# Editing a minibinder against a DUF2845 protein

The target was an Aliiglaciecola protein containing DUF2845, a domain of unknown function.

Target sequence, possibly one domain of the protein: MVFNFKRKCILGLCLIFSAGSAYADSMRCGSKLIKTGDSTIDVLLKCGDPNYKEDLSKHQKKHTRVNVERHLYKREKGQLQKILVFHDGVLVEIQNGPRN

Starting 70-residue minibinder: DEYEELAKKFNKKDKKVVRAYLKRRIKKNGIKGVSKKKYKRLYKAAAKYLAYRAIKYGEYNAEKIVKKIQ

Computed backbone of the complex, before any changes:
């Protein structure tokens, strides 16, 4: 694979990162788009309630100051499920899960 | 959850800010309205979110938080 920084042009590198990066993912809900930086409130308003929620803060040490929640959206059959990770009510990561 | 407990201690002015924040987000997201049950869930989420901002991020009161988030 050719990987010359100068002409990356190296579209291959950019494509690879875009294709594999969980940080680049978004989630569409009808005409609305969710991306990192959105608050929990905006996600709930745009996409409705998740199928499942998990509060990971209970598994953290007491002086850990970050509230961590994961919300699962199963989506429609044939679509990849989406896992939304929130830190202190802010969406920081969208992950692809198994196909529904 | 510490932040849910802190949100319960919001005074009348802070609760008003939480409601204002939620109303703005509903409008900005093009939502016509929400059921009473969904509104209560959204309110709890909004209050908790604003408590995070006030306490962890030095955003001194809920009113300032609403203005900064816009």
């Amino acid at each position: 694979m050719v990987f010359n920084f100068k002409r990356k042009c190296i579209l291959g590198l950019c494509l690879i990162f875009s294709a594999g990066s969980a940080y680049a993912d978004s989630m569409r809900c009808g005409s609305k788009l969710i991306k990192t930086g959105d608050s929990t409130i905006d996600v709930l308003l745009k996409c409705g309630d998740p199928n499942y929620k998990e509060d990971l803060s209970k598994h953290q040490k007491k002086h850990t100051r970050v509230n961590v929640e994961r919300h699962l959206y199963k989506r429609e059959k044939g679509q990849l499920q989406k896992i939304l990770v929130f830190h202190d009510g802010v969406l920081v990561e969208i992950q692809n899960g198994p196909r529904n | 959850d510490e932040y849910e407990e802190l949100a319960k201690k919001f005074n009348k002015k802070d609760k008003k800010v939480v409601r204002a924040y939620l109303k703005r987000r509903i409008k900005k997201n093009g939502i016509k309205g929400v059921s009473k049950k969904k509104y209560k869930r959204l309110y709890k989420a909004a209050a908790k979110y604003l408590a995070y901002r006030a306490i962890k991020y030095g955003e001194y009161n809920a009113e300032k938080i609403v203005k900064k988030i816009q």

The target's site combined a helix bearing Ile41, Asp42, Leu44 and Leu45 with strand residue Glu69 and loop residues including Asp49, Asn67, Asp88 and Gly89. All structures and effects on binding were computed predictions, not measurements. Each mutant was made from, and compared with, the best so far, called the working design.

## Lys38Asn + Leu42Met + Ala46Trp

This mutant ranked far worse, with no dependable pose. All three edits lay in binder helix 2, where Lys38 had grazed the target, Leu42 had packed against target Leu44 and Leu45, and Ala46 against target Ile41. Tryptophan may have been too bulky for alanine's space.

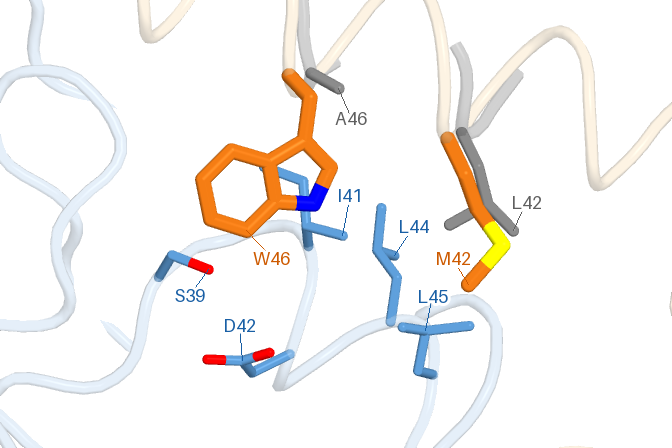
Leu42Met and Ala46Trp overlaid on the earlier pose near target Ile41, Leu44 and Leu45, with old side chains gray, new ones orange and target residues blue. The close-ups each come from a single predicted structure, whose polar contacts are dashed; a bond that most other predictions lack is treated as absent in the text.

## Arg25Gln + Asn29Arg + Arg53Glu

The mutant ranked far worse and could not be placed confidently. In binder helix 1, Arg25 had formed a salt bridge, and Asn29 a hydrogen bond, with target Asp42; Arg53 had no steady contact. Disturbing both partners of one carboxylate was a plausible cost.

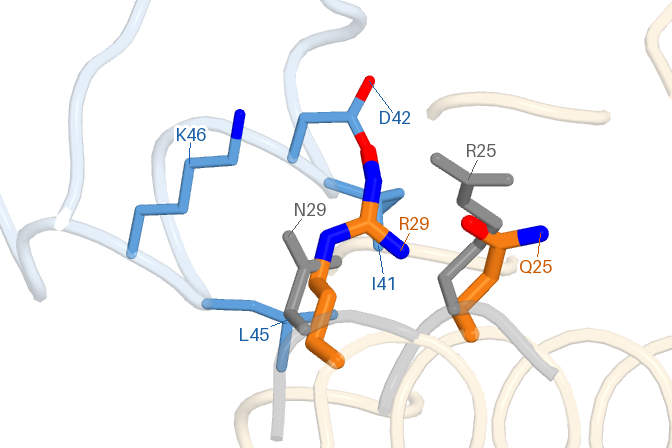
Asn29Arg and Arg25Gln near target Asp42 and Lys46.

## Ile31Val + Tyr57Arg

This pair ranked far worse, leaving the pose uncertain. Binder loop residue Ile31 had rested on target Leu45, and Tyr57 in helix 2 had hydrogen-bonded to target Asp88. Arginine can pair with aspartate, so chemistry alone offered no clear explanation.

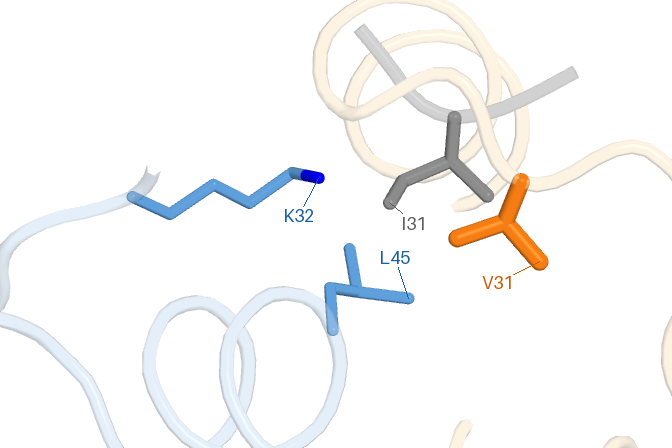
Ile31Val near target Lys32 and Leu45.

## Arg25Met + Ala46Pro + Tyr52His

These edits ranked far worse and gave no reliable complex. Methionine could not keep Arg25's salt bridge, and proline tends to break helices. Binder Tyr52, in helix 2, had hydrogen-bonded to target Asn67 and packed against target Asp88 and Gly89, so several contacts were at risk.

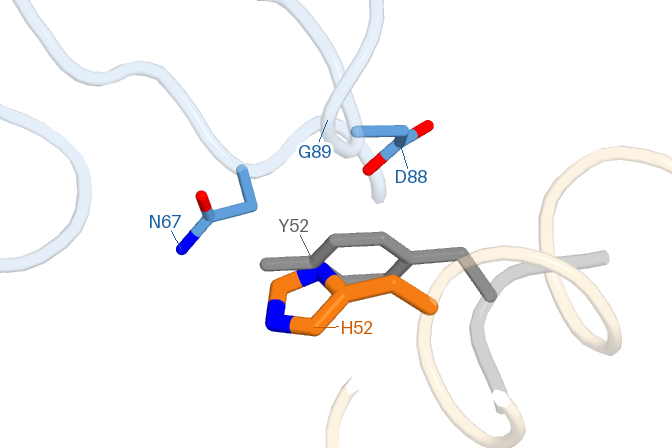
Tyr52His overlaid on the earlier pose near target Asn67, Asp88 and Gly89.

## Ala46Lys + Tyr52Phe + Tyr57Ile

The result ranked far worse, without a trustworthy pose. The binder gave up two hydroxyls that had bonded to target Asn67 and Asp88. Lysine also put a long, charged chain where alanine had met the hydrophobic target Ile41, probably a poor fit.

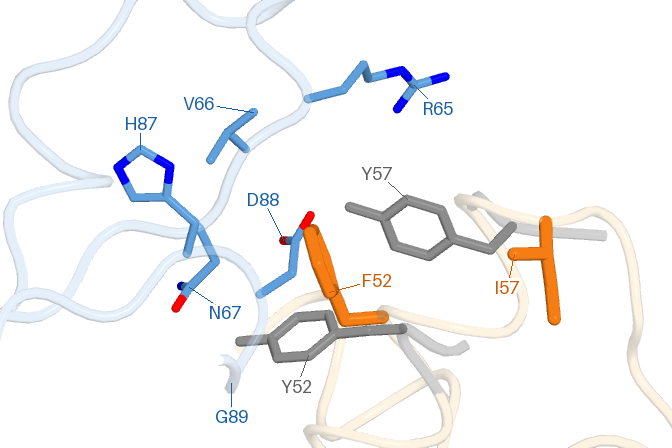
Tyr52Phe and Tyr57Ile overlaid on the earlier pose near target Asn67 and Asp88.

## Leu42Asp + Tyr52Val + Lys56Tyr

This mutant ranked far worse, and its placement was unresolved. Aspartate replaced a binder leucine that had faced two target leucines, where shedding water would likely be costly for a charge. Tyrosine could not retain the salt bridge from Lys56, in helix 2, to target Asp88.

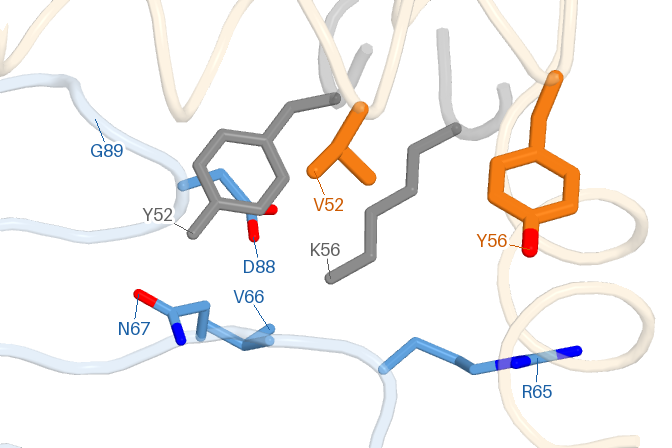
Lys56Tyr and Tyr52Val overlaid on the earlier pose near target Arg65, Asn67 and Asp88.

## Arg25Val + Val34Ala + Lys38Tyr

The combination ranked far worse, with no convincing pose. Binder loop residue Val34 and Lys38 had only brushed the target, whereas Arg25 had packed on target Ile41 and paired with target Asp42. Losing arginine's reach and charge seemed the likeliest cause.

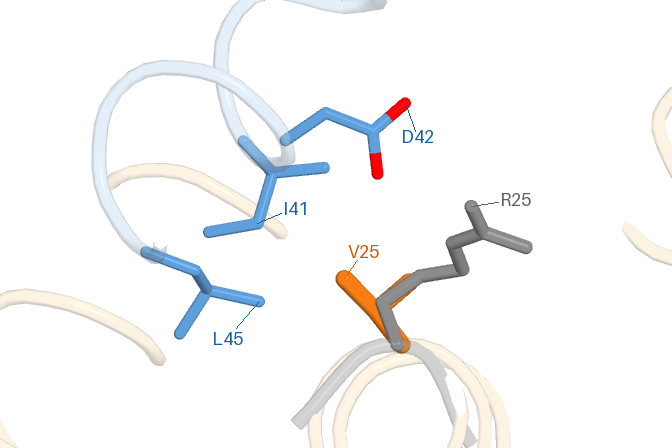
Arg25Val near target Ile41 and Asp42.

## Lys38Phe + Tyr49Phe

This mutant ranked better and became the working design. Binder Phe38 packed against target Leu44, which lysine had only skimmed. Phe49, in helix 2, kept tyrosine's contacts with target Ile41 and Gly89 and added target Ser39. Both edits plausibly improved nonpolar packing, though their contributions could not be separated.

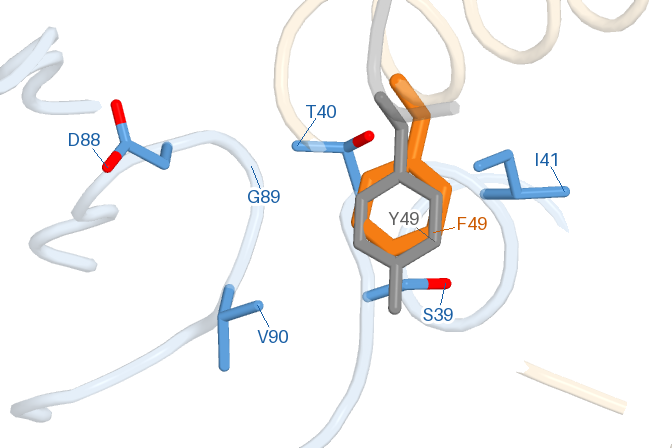
Tyr49Phe near target Ser39, Ile41 and Gly89.

## Ile26Met + Lys48Arg + Phe49Tyr

These changes ranked worse. Binder Met26, in helix 1, still packed on target Leu45, and Arg48, in helix 2, kept the salt bridge to target Glu69. Tyr49, however, lost target Ser39 and Ile41, suggesting that its hydroxyl displaced the ring. Binder Phe38 also left target Leu44.

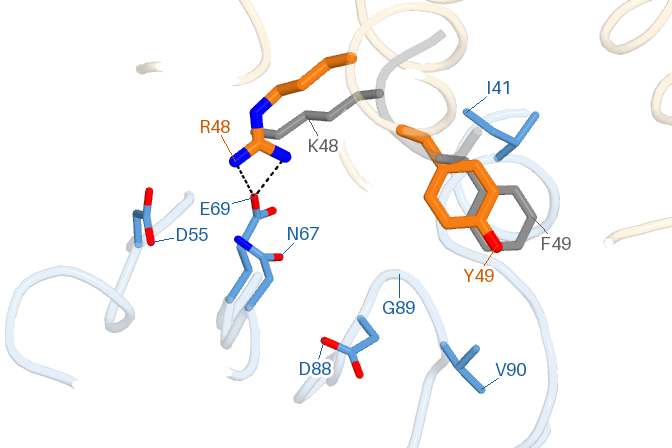
Phe49Tyr and Lys48Arg near target Ile41, Glu69 and Gly89.

## Leu42Ile + Phe49Tyr

The pair ranked far worse. Binder Ile42 kept both target leucines and added target Ile41, while Tyr49 traded target Ser39 and Ile41 for a hydrogen bond to the target's Asp88 backbone. The pose shifted, and binder Lys48 lost its salt bridge. The new contacts apparently did not repay that rearrangement.

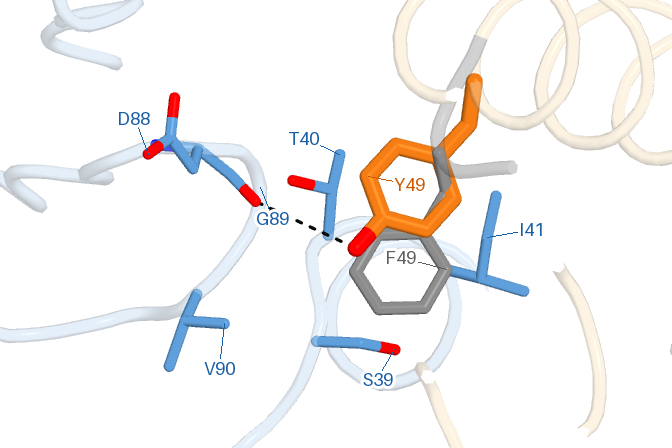
Phe49Tyr near target Ser39, Ile41 and Asp88.

## Ile31Met + Ala45Val + Tyr52His

This mutant ranked worse. Binder Met31 stayed on target Leu45, and Val45, in helix 2, packed against target Thr40, Ile41 and Leu44, which alanine had merely grazed. But His52 retained only packing on target Asn67, and binder Phe49 lost target Ser39 and Ile41. Filling one gap may have unsettled neighbouring contacts.

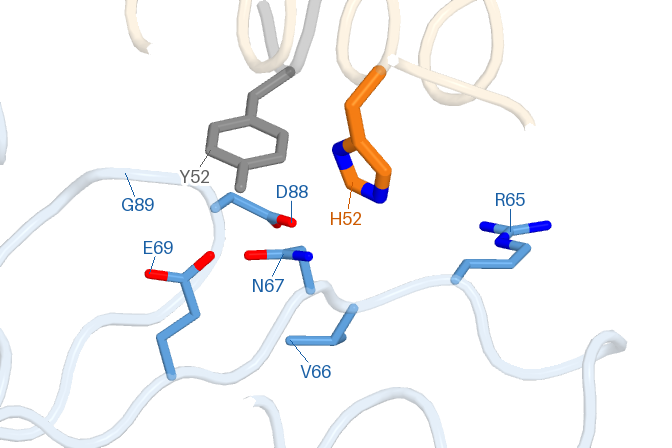
Tyr52His near target Asn67, Asp88 and Gly89.

## Ile26Val + Ala46Glu + Tyr52Phe

The mutant ranked far worse and lacked a credible pose. Valine shortened a binder side chain resting on target Leu45, and phenylalanine removed the hydroxyl bonded to target Asn67. Glutamate brought charge beside target Ile41; every replacement of binder Ala46 had now accompanied an uncertain pose, though never alone.

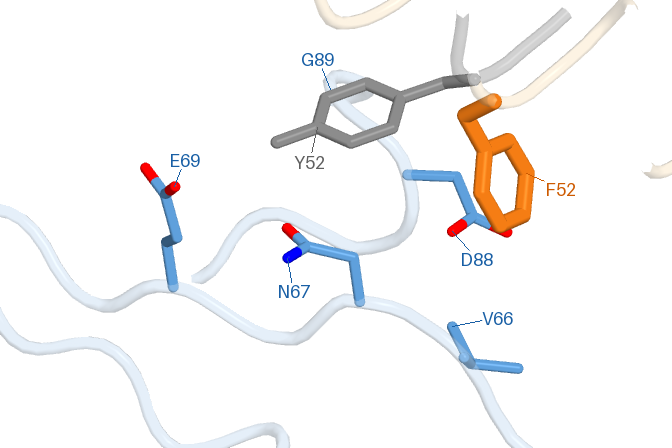
Tyr52Phe overlaid on the earlier pose near target Asn67, Asp88 and Gly89.

## Tyr21Ser + Ile26Val + Phe38Leu

These substitutions ranked far worse. In binder helix 1, Ser21 lost tyrosine's light touch on target Ile41, while Val26 still packed on target Leu45. Leu38 scarcely reached target Leu44. All three side chains shrank, which probably thinned the cover over the target's hydrophobic helix.

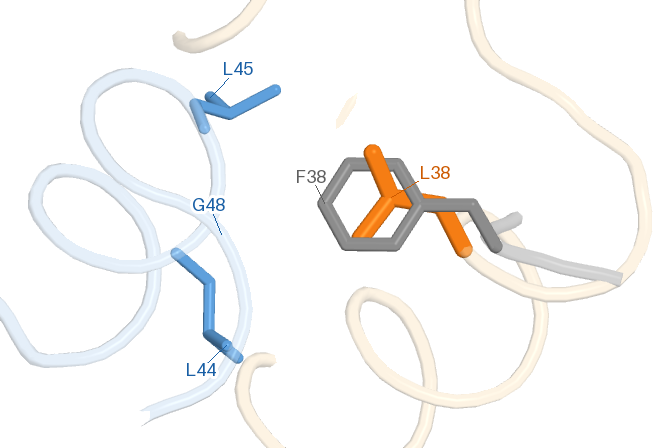
Phe38Leu near target Leu44, Leu45 and Gly48.

## Ile31Ala + Phe38Arg + Tyr52Leu

This mutant ranked better and was carried forward. Binder Arg38 exchanged packing for hydrogen bonds to the backbone of target Leu44 and Leu45, plausibly capping carbonyls at that helix's end. Leu52 packed on target Asn67 and Asp88 without tyrosine's hydrogen bond, although binder Tyr3 now bonded to that asparagine. Ala31 made only light contact, perhaps giving binder Asn29 room for its new backbone bond to target Lys32.

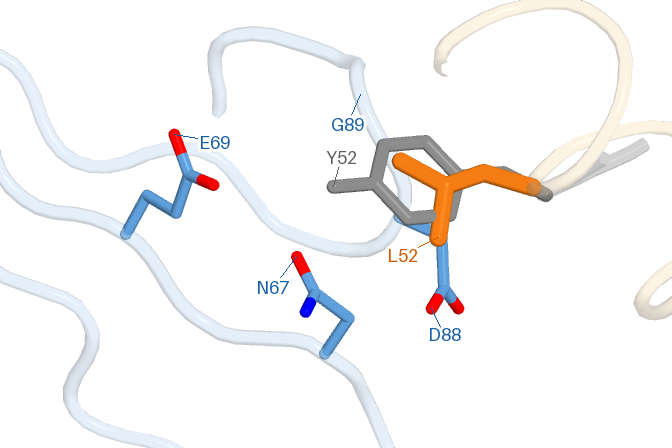
Tyr52Leu near target Asn67 and Asp88.

## Phe49Tyr + Leu52His + Arg53Glu

The trio ranked far worse. Binder Tyr49 again lost target Ser39 and Ile41, although His52 gained a hydrogen bond to target Asp88. In helix 2, Arg53 had by now been bonding to that aspartate's backbone; Glu53 hardly touched it, possibly through repulsion. Binder Asp1 also approached the like-charged target Asp55 and Glu69.

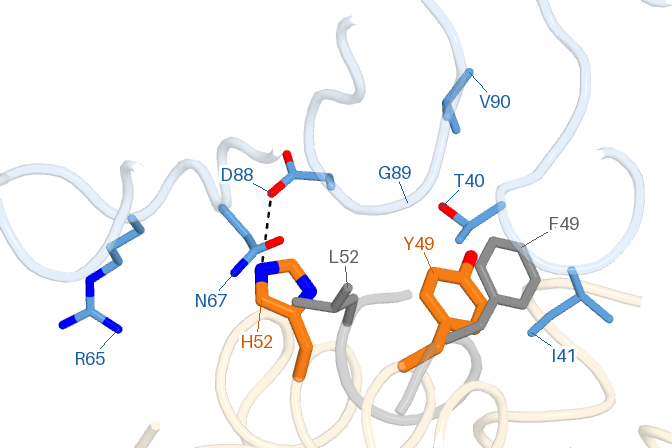
Phe49Tyr and Leu52His near target Ile41, Asn67 and Asp88.

## Arg25Phe + Leu42Asp + Ala45Ile

This mutant ranked far worse, and no pose was predicted with confidence. It removed the binder's salt bridge to target Asp42, put charge where leucine had met target Leu44 and Leu45, and enlarged an alanine near target Ile41. Any of these could have disrupted the fit.

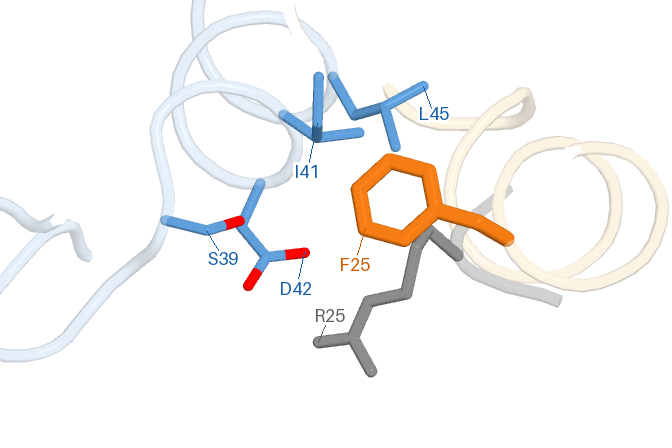
Arg25Phe overlaid on the earlier pose near target Ile41 and Asp42.

## Tyr43Phe + Ala47Ile + Arg53Gln

The mutant ranked better and became the working design. Binder positions 43 and 47, in helix 2, had no steady target contact before or after, and Gln53 kept the bond to the target's Asp88 backbone. Binder Tyr3 lost its hydrogen bond, and Asp1 neared target Asp55. The contacts did not explain the gain; better packing within the binder was one possibility.

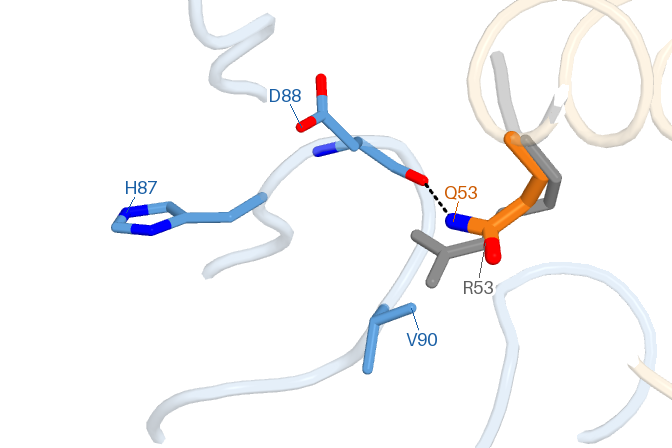
Arg53Gln near target His87, Asp88 and Val90.

## Leu22Phe + Gly30Glu + Lys48Asn

These edits ranked worse. Binder Phe22, in helix 1, packed on target Ile41 and Leu45 where leucine had made scant contact, and loop residue Glu30 kept glycine's backbone bond to target Lys32. However, Asn48 lost the salt bridge to target Glu69, and binder Arg38 lost its bond to target Leu45. Those losses may have outweighed the added packing.

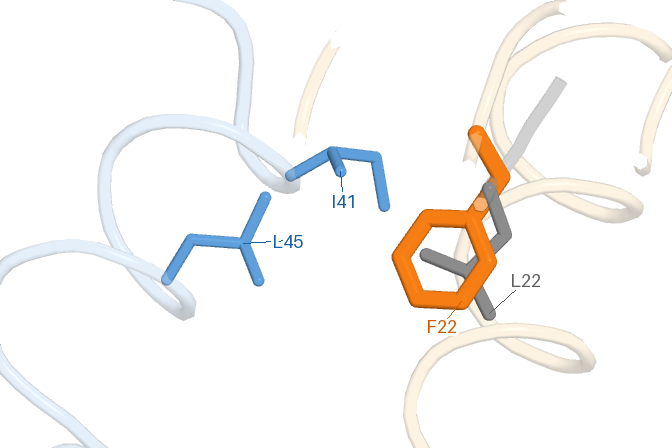
Leu22Phe near target Ile41 and Leu45.

## Ala31Gly + Lys48Arg + Gln53Tyr

This mutant ranked worse. Binder Arg48 preserved the salt bridge, but Gly31 lost alanine's light contacts and Tyr53 no longer bonded to the target's Asp88 backbone. Binder Asn29 also let go of target Asp42. The lost hydrogen bonds were a plausible cause.

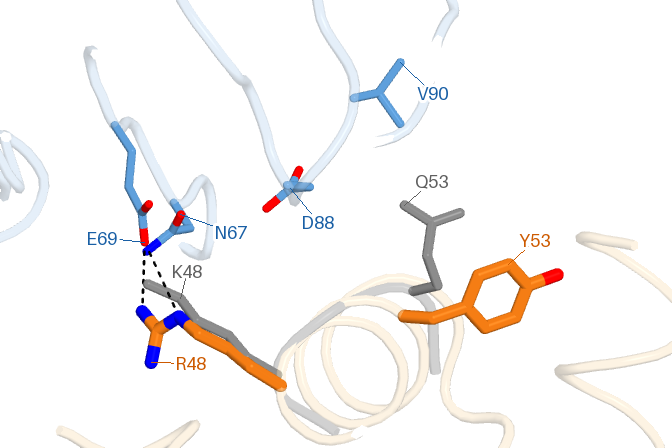
Lys48Arg and Gln53Tyr near target Glu69 and Asp88.

## What this target wants from a binder

The best design overall carried Ile31Ala + Lys38Arg + Tyr43Phe + Ala47Ile + Tyr49Phe + Tyr52Leu + Arg53Gln. It ranked far better than the start, with a confidently predicted interface.

Final sequence: DEYEELAKKFNKKDKKVVRAYLKRRIKKNGAKGVSKKRYKRLFKAAIKFLALQAIKYGEYNAEKIVKKIQ

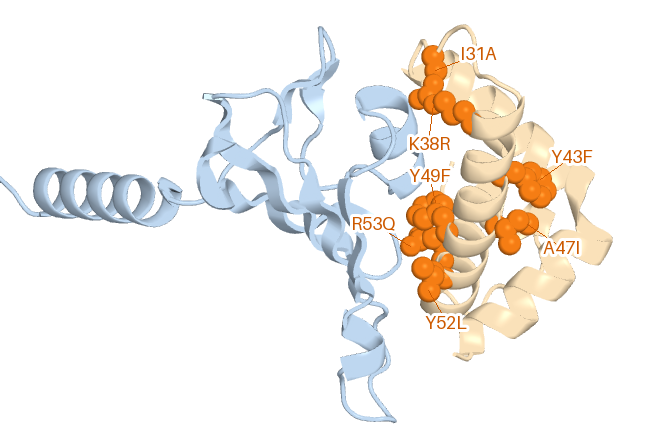
The final complex, with the target pale blue, the binder pale orange and side chains differing from the start as orange spheres.

Because edits always came in groups, individual preferences remained inferences. The predictions favored nonpolar cover for target Ile41, Leu44 and Leu45, supplied by binder Ile26, Leu42, a small Ala46 and Phe49. Binder Leu52 sufficed against target Asn67 and Asp88.

Around that core, they favored positive charges at binder Arg25, Arg41 and Lys48, facing target Asp42, Asp49 and Glu69 respectively. Hydrogen bonds completed the interface: binder Asn29 to target Asp42, binder Asn29 and Gly30 to target Lys32, and binder Arg38 and Gln53 to the target's backbone.

The predictions argued against replacing binder Arg25 or Ala46, restoring tyrosine at 49, and placing histidine at 52 or acidic side chains at 42 or 53.